# Side-chain substitutions in a minibinder against a bacterial superoxide dismutase

The site on this bacterial superoxide dismutase posed a problem of mixed chemistry. A helical stretch of valine, leucine and methionine lay between acidic residues, so a binder had to cover a nonpolar surface while accommodating the charges at its edges. The effects described here, like the structures, were obtained by computation and not by experiment.

Target sequence: MKKPAFLSILWVIAATGTLWAAMPRADAHCQIPCGIYDDPVRFTQLEEHIATIEKSMKQIIDLADEAEHANQLVRWVMNKEDHAGQFADIVTAYFLQQRIKPAAKDDDMYNDYIEHVTLCHKMLVTVMKAKQTTDLAHCETLRALVAEFRETYFHEH

Starting design, a 69-residue minibinder: GDDDDDDDADEAAEDRQFIAQLNQFLEKVLQKMRRNGGDDGESREQAEQSVKQMVEQRRRRRRARRRSS

In silico complex, binder last:
């Protein structure tokens, strides 16, 4: 029933730790010099963050019924928050601040600029909802938004 | 059209509300930890104890509902 749950908890934590060890580490971000853009890497990172958010949601849902999983619940919620924050940082600091250039209304690029800003805003709102809930539909919406942003972004660039 | 078991629908709604409350609580803990420059072991331990209490209170409520069915 319960109890030797300590070994079971350690096994689940070890599996979780293995997944976290596979996640991008902070020092990996320093491998890309400032002023050199690598757009495909950023889209890959966005997709990986969504997958980690989704896995965290599934674990939170599975573990919420038992007090003996409280430590794992805390870890999965914090992992989801962390990866949602990293997703948002890429959208704001890389795309909105550095890659999406403002365009005036008479510029040929105006509609693309508005579309890109709109998609980025939708991604930020959706990832905020993913931080606040375990509704898996937000991960589906994020995937669709990232795919649409990738398509429109690389068509223009 | 199916109105047989309001208890299951109520439990699902309670589960979603519980998870939302837990996410909100831990989001605040994480914001405090970032403000302090990283992982604060004391804040994490306090959060884990609070989550244990929240889960136990939810389990008590679920047991009480099953007994009254």
């Amino acid at each position: 029933m319960k109890k030797p749950a300590f070994l079971s908890i350690l096994w689940v934590i070890a599996a979780t730790g293995t997944l976290w060890a596979a996640m991008p580490r902070a020092d990996a971000h320093c491998q890309i010099p400032c002023g050199i853009y690598d757009d495909p890497v950023r889209f890959t990172q966005l997709e990986e963050h969504i997958a980690t958010i989704e896995k965290s949601m599934k674990q939170i849902i599975d573990l919420a019924d038992e007090a003996e999983h409280a430590n794992q619940l805390v870890r999965w919620v914090m992992n989801k928050e962390d990866h949602a924050g990293q997703f948002a940082d890429i959208v704001t600091a890389y795309f909105l601040q550095q890659r999406i250039k403002p365009a005036a209304k008479d510029d040929d690029m105006y509609n693309d600029y508005i579309e890109h800003v709109t998609l980025c805003h939708k991604m930020l709102v959706t990832v905020m909802k993913a931080k606040q809930t375990t509704d898996l539909a937000h991960c589906e919406t994020l995937r669709a938004l990232v795919a649409e942003f990738r398509e429109t972004y690389f068509h223009e660039h | 059209g199916d109105d047989d078991d309001d208890d299951d629908a109520d439990e699902a709604a309670e589960d979603r509300q519980f998870i939302a409350q837990l996410n909100q609580f831990l989001e605040k803990v994480l914001q405090k930890m970032r403000r302090n420059g990283g992982d604060d072991g004391e804040s994490r331990e306090q959060a884990e104890q609070s989550v244990k209490q929240m889960v136990e209170q939810r389990r008590r409520r679920r047991r009480a509902r099953r007994r009254s069915s």

Two binder helices met the target. On the first, Ile19 packed against target Ile61, Ala64 and Thr134, and Leu26 against Val74 and Val77. On the second, Val51 and Val55 lay along the target from Asp65 to Val74. Each variant was built from, and compared with, the best design so far, called the reference. All substitutions were in the binder.

## 1. N23S and R59K

With N23S and R59K introduced, predicted binding was impaired. In the first helix, Asn23 had hydrogen-bonded to target Lys80 and packed against Gln132; in the second, Arg59 had rested on target Asp65. The variant could not be placed reliably. A shorter serine may have fallen short of Lys80, although neither substitution was isolated.

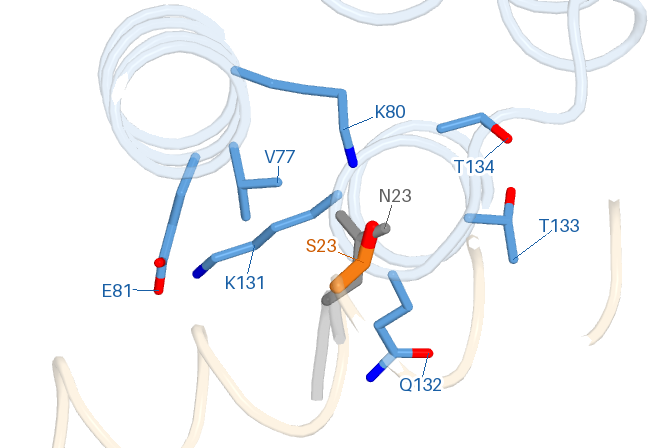
N23S near target Lys80 and Gln132, with the old side chain gray, the new one orange and target residues blue. Throughout, dashed lines are the polar contacts of just the one model drawn; the text goes by what most predictions agree on, which may be fewer bonds.

## 2. L26W and R58H

Against the reference, L26W with R58H likely lost heavily on binding. Leu26 had covered target Val74 and Val77, and Arg58 had formed a salt bridge with target Asp65. No dependable binding mode emerged. Tryptophan may have crowded the valines, while histidine, shorter and mostly neutral, would replace arginine poorly.

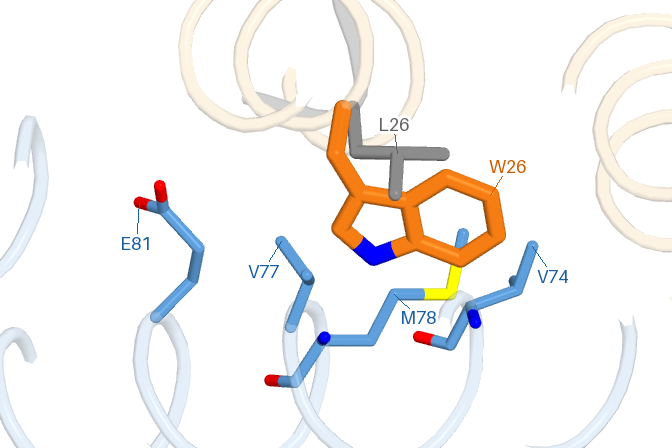
L26W laid onto the reference pose, with target Val74, Val77 and Met78.

## 3. L22M and L30I

Swapped into the reference, L22M and L30I severely impaired modelled binding. Both first-helix leucines had only grazed the target, Leu22 at Leu73 and Leu30 at Met78 and Glu81. The variant's placement was uncertain, and such light contacts did not explain so large a loss.

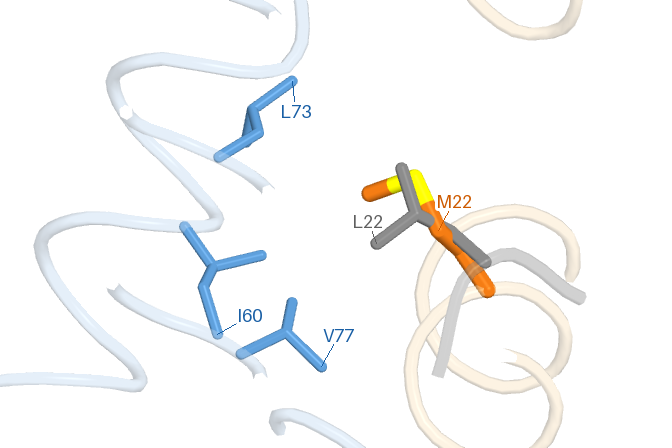
L22M laid onto the reference pose, with target Ile60, Leu73 and Val77.

## 4. A47F and V51W

The computed effect of A47F and V51W on target engagement was a large reduction. In the second helix, Ala47 had brushed target Val74, and Val51 had sat against Ala70, Leu73 and Val74. No convincing complex was obtained, perhaps because two aromatic rings a turn apart held the helix off the target.

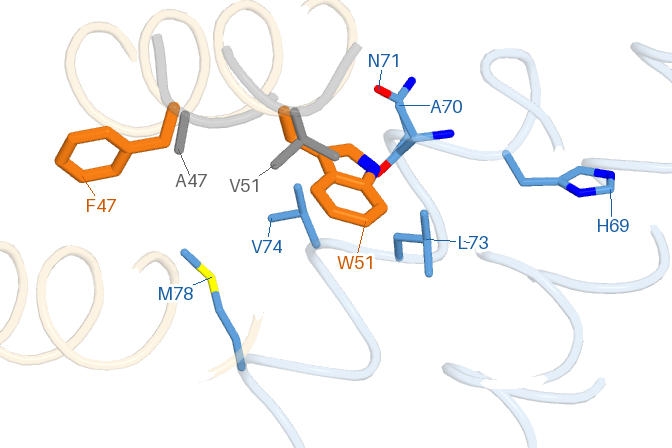
V51W and A47F laid onto the reference pose, with target Ala70, Leu73 and Val74.

## 5. F18L and R59E

For F18L with R59E, predicted binding went down. Phe18 had packed against target Ala64, and Arg59 against Asp65. The new contacts could not be assigned with confidence, but glutamate would plausibly be repelled by the target's acidic Asp65 and Glu66.

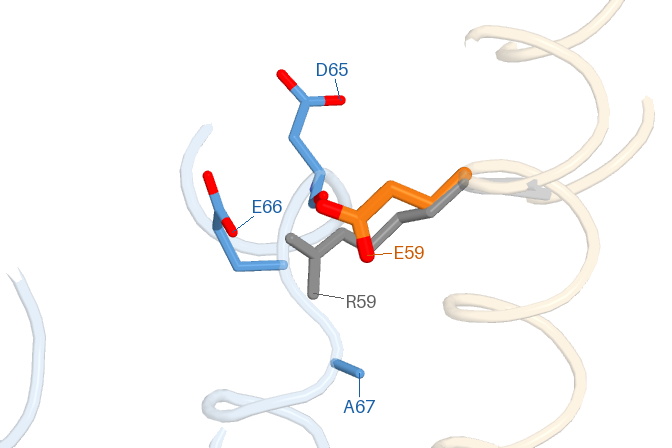
R59E laid onto the reference pose, with target Asp65, Glu66 and Ala67.

## 6. L30Y and K52A

When L30Y and K52A were introduced, predicted binding improved. Where Leu30 had made only glancing contact, Tyr30 packed against target Met78, Glu81 and Asp82 and hydrogen-bonded to Asp82. A ring tipped with a hydroxyl seemed suited to this boundary between nonpolar and acidic surface. Ala52, like the lysine, only skimmed target Ala67 and Ala70. Elsewhere, binder Met33 reached Met78 and Glu56 left Ala67. The pair was carried forward, its separate contributions unresolved.

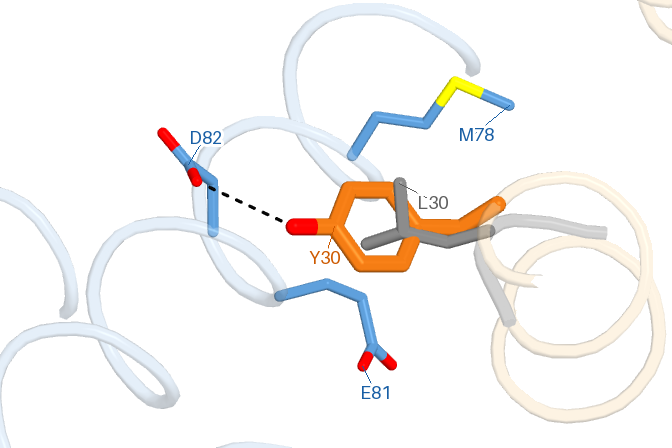
L30Y with target Met78, Glu81 and Asp82.

## 7. N23D and Y30I

Compared with the reference, N23D with Y30I likely bound far less well, and no trustworthy arrangement was found. Isoleucine lacked the reach and hydroxyl that Tyr30 had offered target Asp82. Aspartate might still have paired with target Lys80, Asn23's hydrogen-bond partner, but could not donate hydrogen bonds as the amide could.

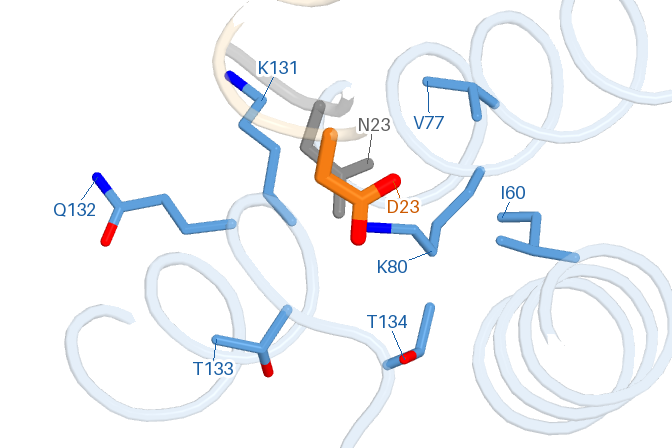
N23D with target Lys80, Lys131 and Gln132.

## 8. V55M and R59K

Placed in the reference, V55M and R59K boosted modelled binding. Val55 had contacted target Asp65, Glu66 and Ala67. Met55 kept the last two and added Ala64, Ala70 and Leu73, suggesting that a long, flexible side chain covered more nonpolar surface. Lys59 preserved the salt bridge that Arg59 had by then formed with target Glu66. Binder Leu22 took over from Val51 at Leu73, and Glu56 regained Ala67. Both substitutions were retained.

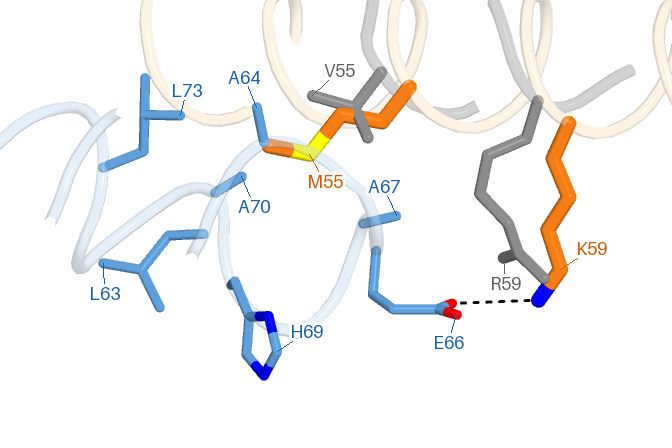
V55M and R59K with target Ala64, Glu66, Ala67, Ala70 and Leu73.

## 9. R44L and E48T

With R44L and E48T, computed target engagement rose above that of the reference. Arg44 had lain at the margin of target Val74 and Arg75, whereas Leu44 packed against Met78, as binder Leu26 now also did. Thr48 contacted target Ala70 and Asn71, in place of the glutamate's Asn71 and Val74. Removing two second-helix charges from beside a largely nonpolar patch may have eased its burial. This variant became the reference.

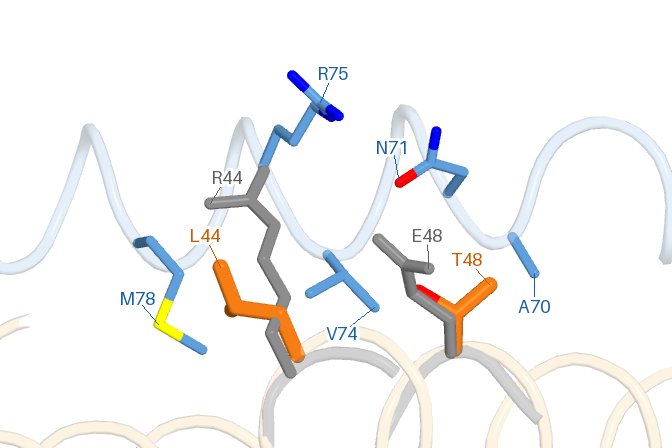
E48T and R44L with target Ala70, Asn71, Val74, Arg75 and Met78.

## 10. T48I and R62K

For T48I with R62K, predicted binding stayed about level. Ile48 added target Val74 to the threonine's contacts, but binder Leu44 lost Met78 and Ala52 lost Ala67, possibly offsetting the gain. Position 62 had no lasting target contact with either residue. The reference was kept.

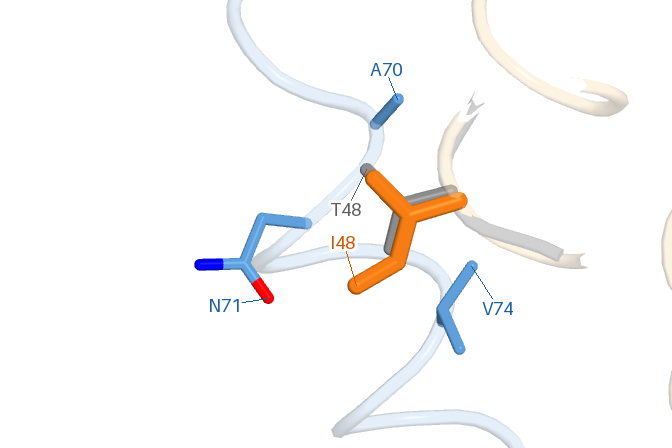
T48I with target Ala70, Asn71 and Val74.

## 11. Y30L and L44R

Introducing the reversions Y30L and L44R weakened predicted binding. Leu30 still touched target Met78 and Glu81, Arg44 still touched Met78, and binder Arg34 gained a salt bridge to Glu81. However, binder Leu26 and Val29 came away from Met78, and Glu27 from Glu81. Tyr30 and Leu44 together may therefore have supported their neighbours' packing.

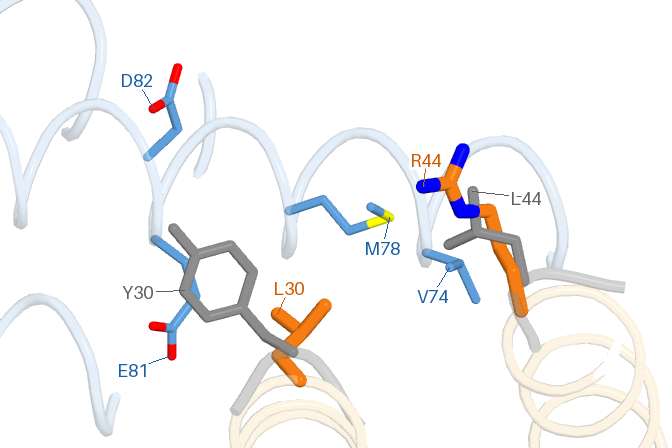
Y30L and L44R with target Met78, Glu81 and Asp82.

## 12. N23F and L26G

Against the reference, N23F with L26G likely lost by a wide margin. Phe23 packed against target Val77, Gln132, Thr133 and Thr134, but gave up Asn23's hydrogen bonds to Lys80 and the backbone of Lys131 and Gln132. Gly26 abandoned the leucine's contacts with target Val74, Val77 and Met78, while binder Val29 lost Met78 and Tyr30 lost Glu81. The new ring evidently could not compensate.

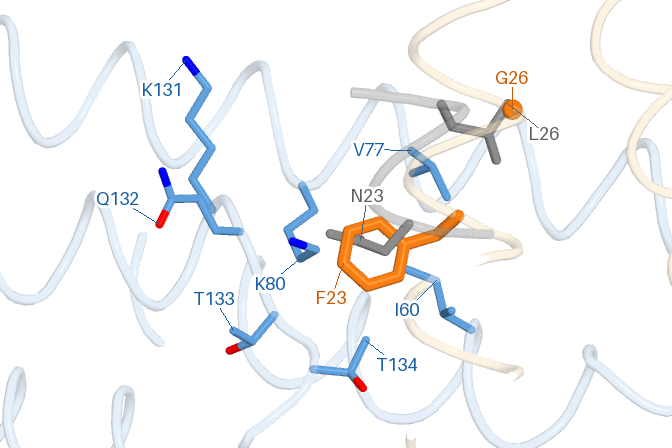
N23F and L26G with target Val77, Lys80, Lys131 and Gln132.

## 13. T48I and S68A

Swapped in together, T48I and S68A left modelled binding essentially unaltered. Ile48 again gained target Val74 while the Leu44 and Ala52 contacts lapsed, and position 68 stayed clear of the target. Matching outcomes with two different noncontacting partners suggested that isoleucine and threonine were about equivalent here. Thr48 was kept.

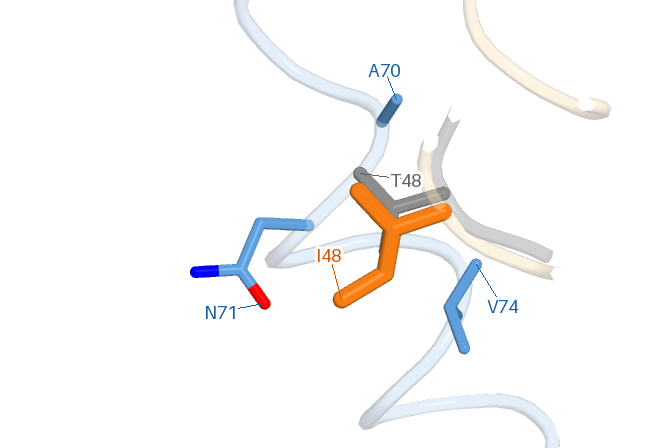
T48I beside target Ala70, Asn71 and Val74.

## 14. E27L and T48F

The computed effect of E27L and T48F was a steep fall in target engagement. Leu27 removed a like-charge pairing with target Glu81 and still packed there, but lost Gln132. Phe48 traded target Ala70 for Val74, and binder Leu26 lost Met78. The ring may have been too bulky, though the substitutions could not be separated.

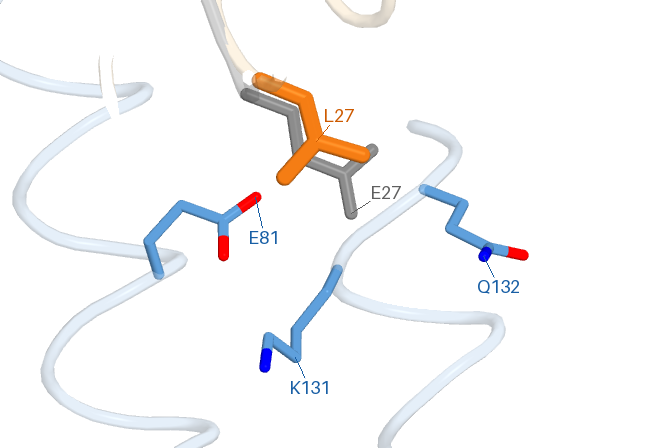
E27L with target Glu81, Lys131 and Gln132.

## 15. E27L and A52L

For E27L with A52L, predicted binding dropped sharply. Leu27 retained both target Glu81 and Gln132, while Leu52 only skimmed Ala67, where alanine had packed. Binder Asp15 also came close to the like-charged target Asp65. These shifts explained the loss only in part. E27L, common to two large losses, was suspect, perhaps because leucine suited these polar neighbours poorly.

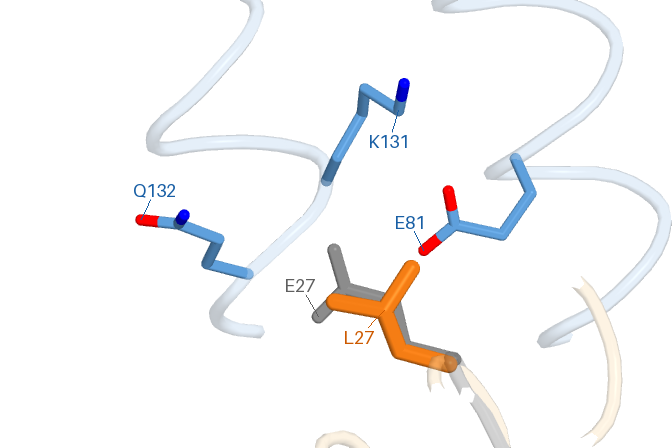
E27L beside target Glu81, Lys131 and Gln132.

## 16. F18Q and I19V

With F18Q and I19V introduced, predicted binding declined. Gln18 lost the phenylalanine's light touch on target Ala64, and Val19 kept Ile61 and Thr134 but also lost Ala64. Binder Leu22, Asn23 and Leu26 gained Ala64, Thr133 and Ile60, respectively, while Leu26 and Val29 left Met78 and Glu27 left Glu81. The first helix may have shifted away from Met78.

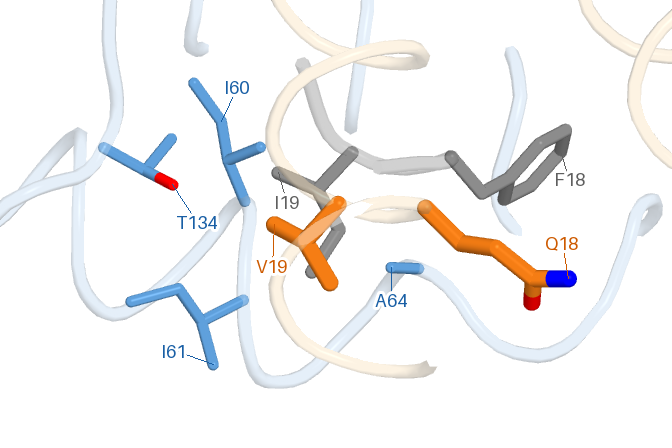
I19V and F18Q with target Ile60, Ile61, Ala64 and Thr134.

## What the predictions favored

Variant 9 was the best design, carrying L30Y, R44L, E48T, K52A, V55M and R59K. Its interface was modelled with confidence, and its predicted binding far exceeded that of the start.

Final sequence: GDDDDDDDADEAAEDRQFIAQLNQFLEKVYQKMRRNGGDDGESLEQATQSVAQMMEQRKRRRRARRRSS

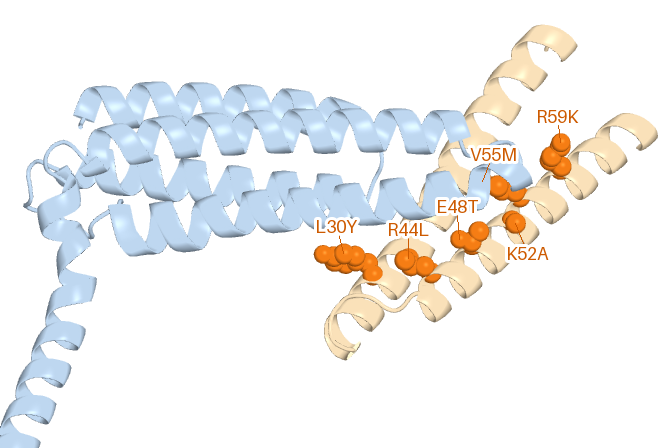
The final complex, with the target pale blue, the binder pale orange and side chains differing from the start as orange spheres.

Because substitutions came in pairs, preferences at single positions remained inferences. The predictions favored nonpolar cover over target Val74, Val77 and Met78, shared among binder Leu26, Val29, Tyr30, Leu44 and Val51. Nearer the target's acidic loop, they favored Ile19 against Ile61 and Ala64, a flexible Met55 across Ala67 and Ala70, and a positive charge at 59 facing Glu66. Position 48 accepted threonine or isoleucine, and alanine served at 52. The polar edge appeared to call for the hydrogen-bonding amide of Asn23 and, despite nearby target Glu81, for glutamate over leucine at 27.

The predictions argued against variants that replaced Asn23, put tryptophan or glycine at 26 or isoleucine at 30, placed aromatic bulk at 47, 48 or 51, or removed positive charge facing the acidic loop.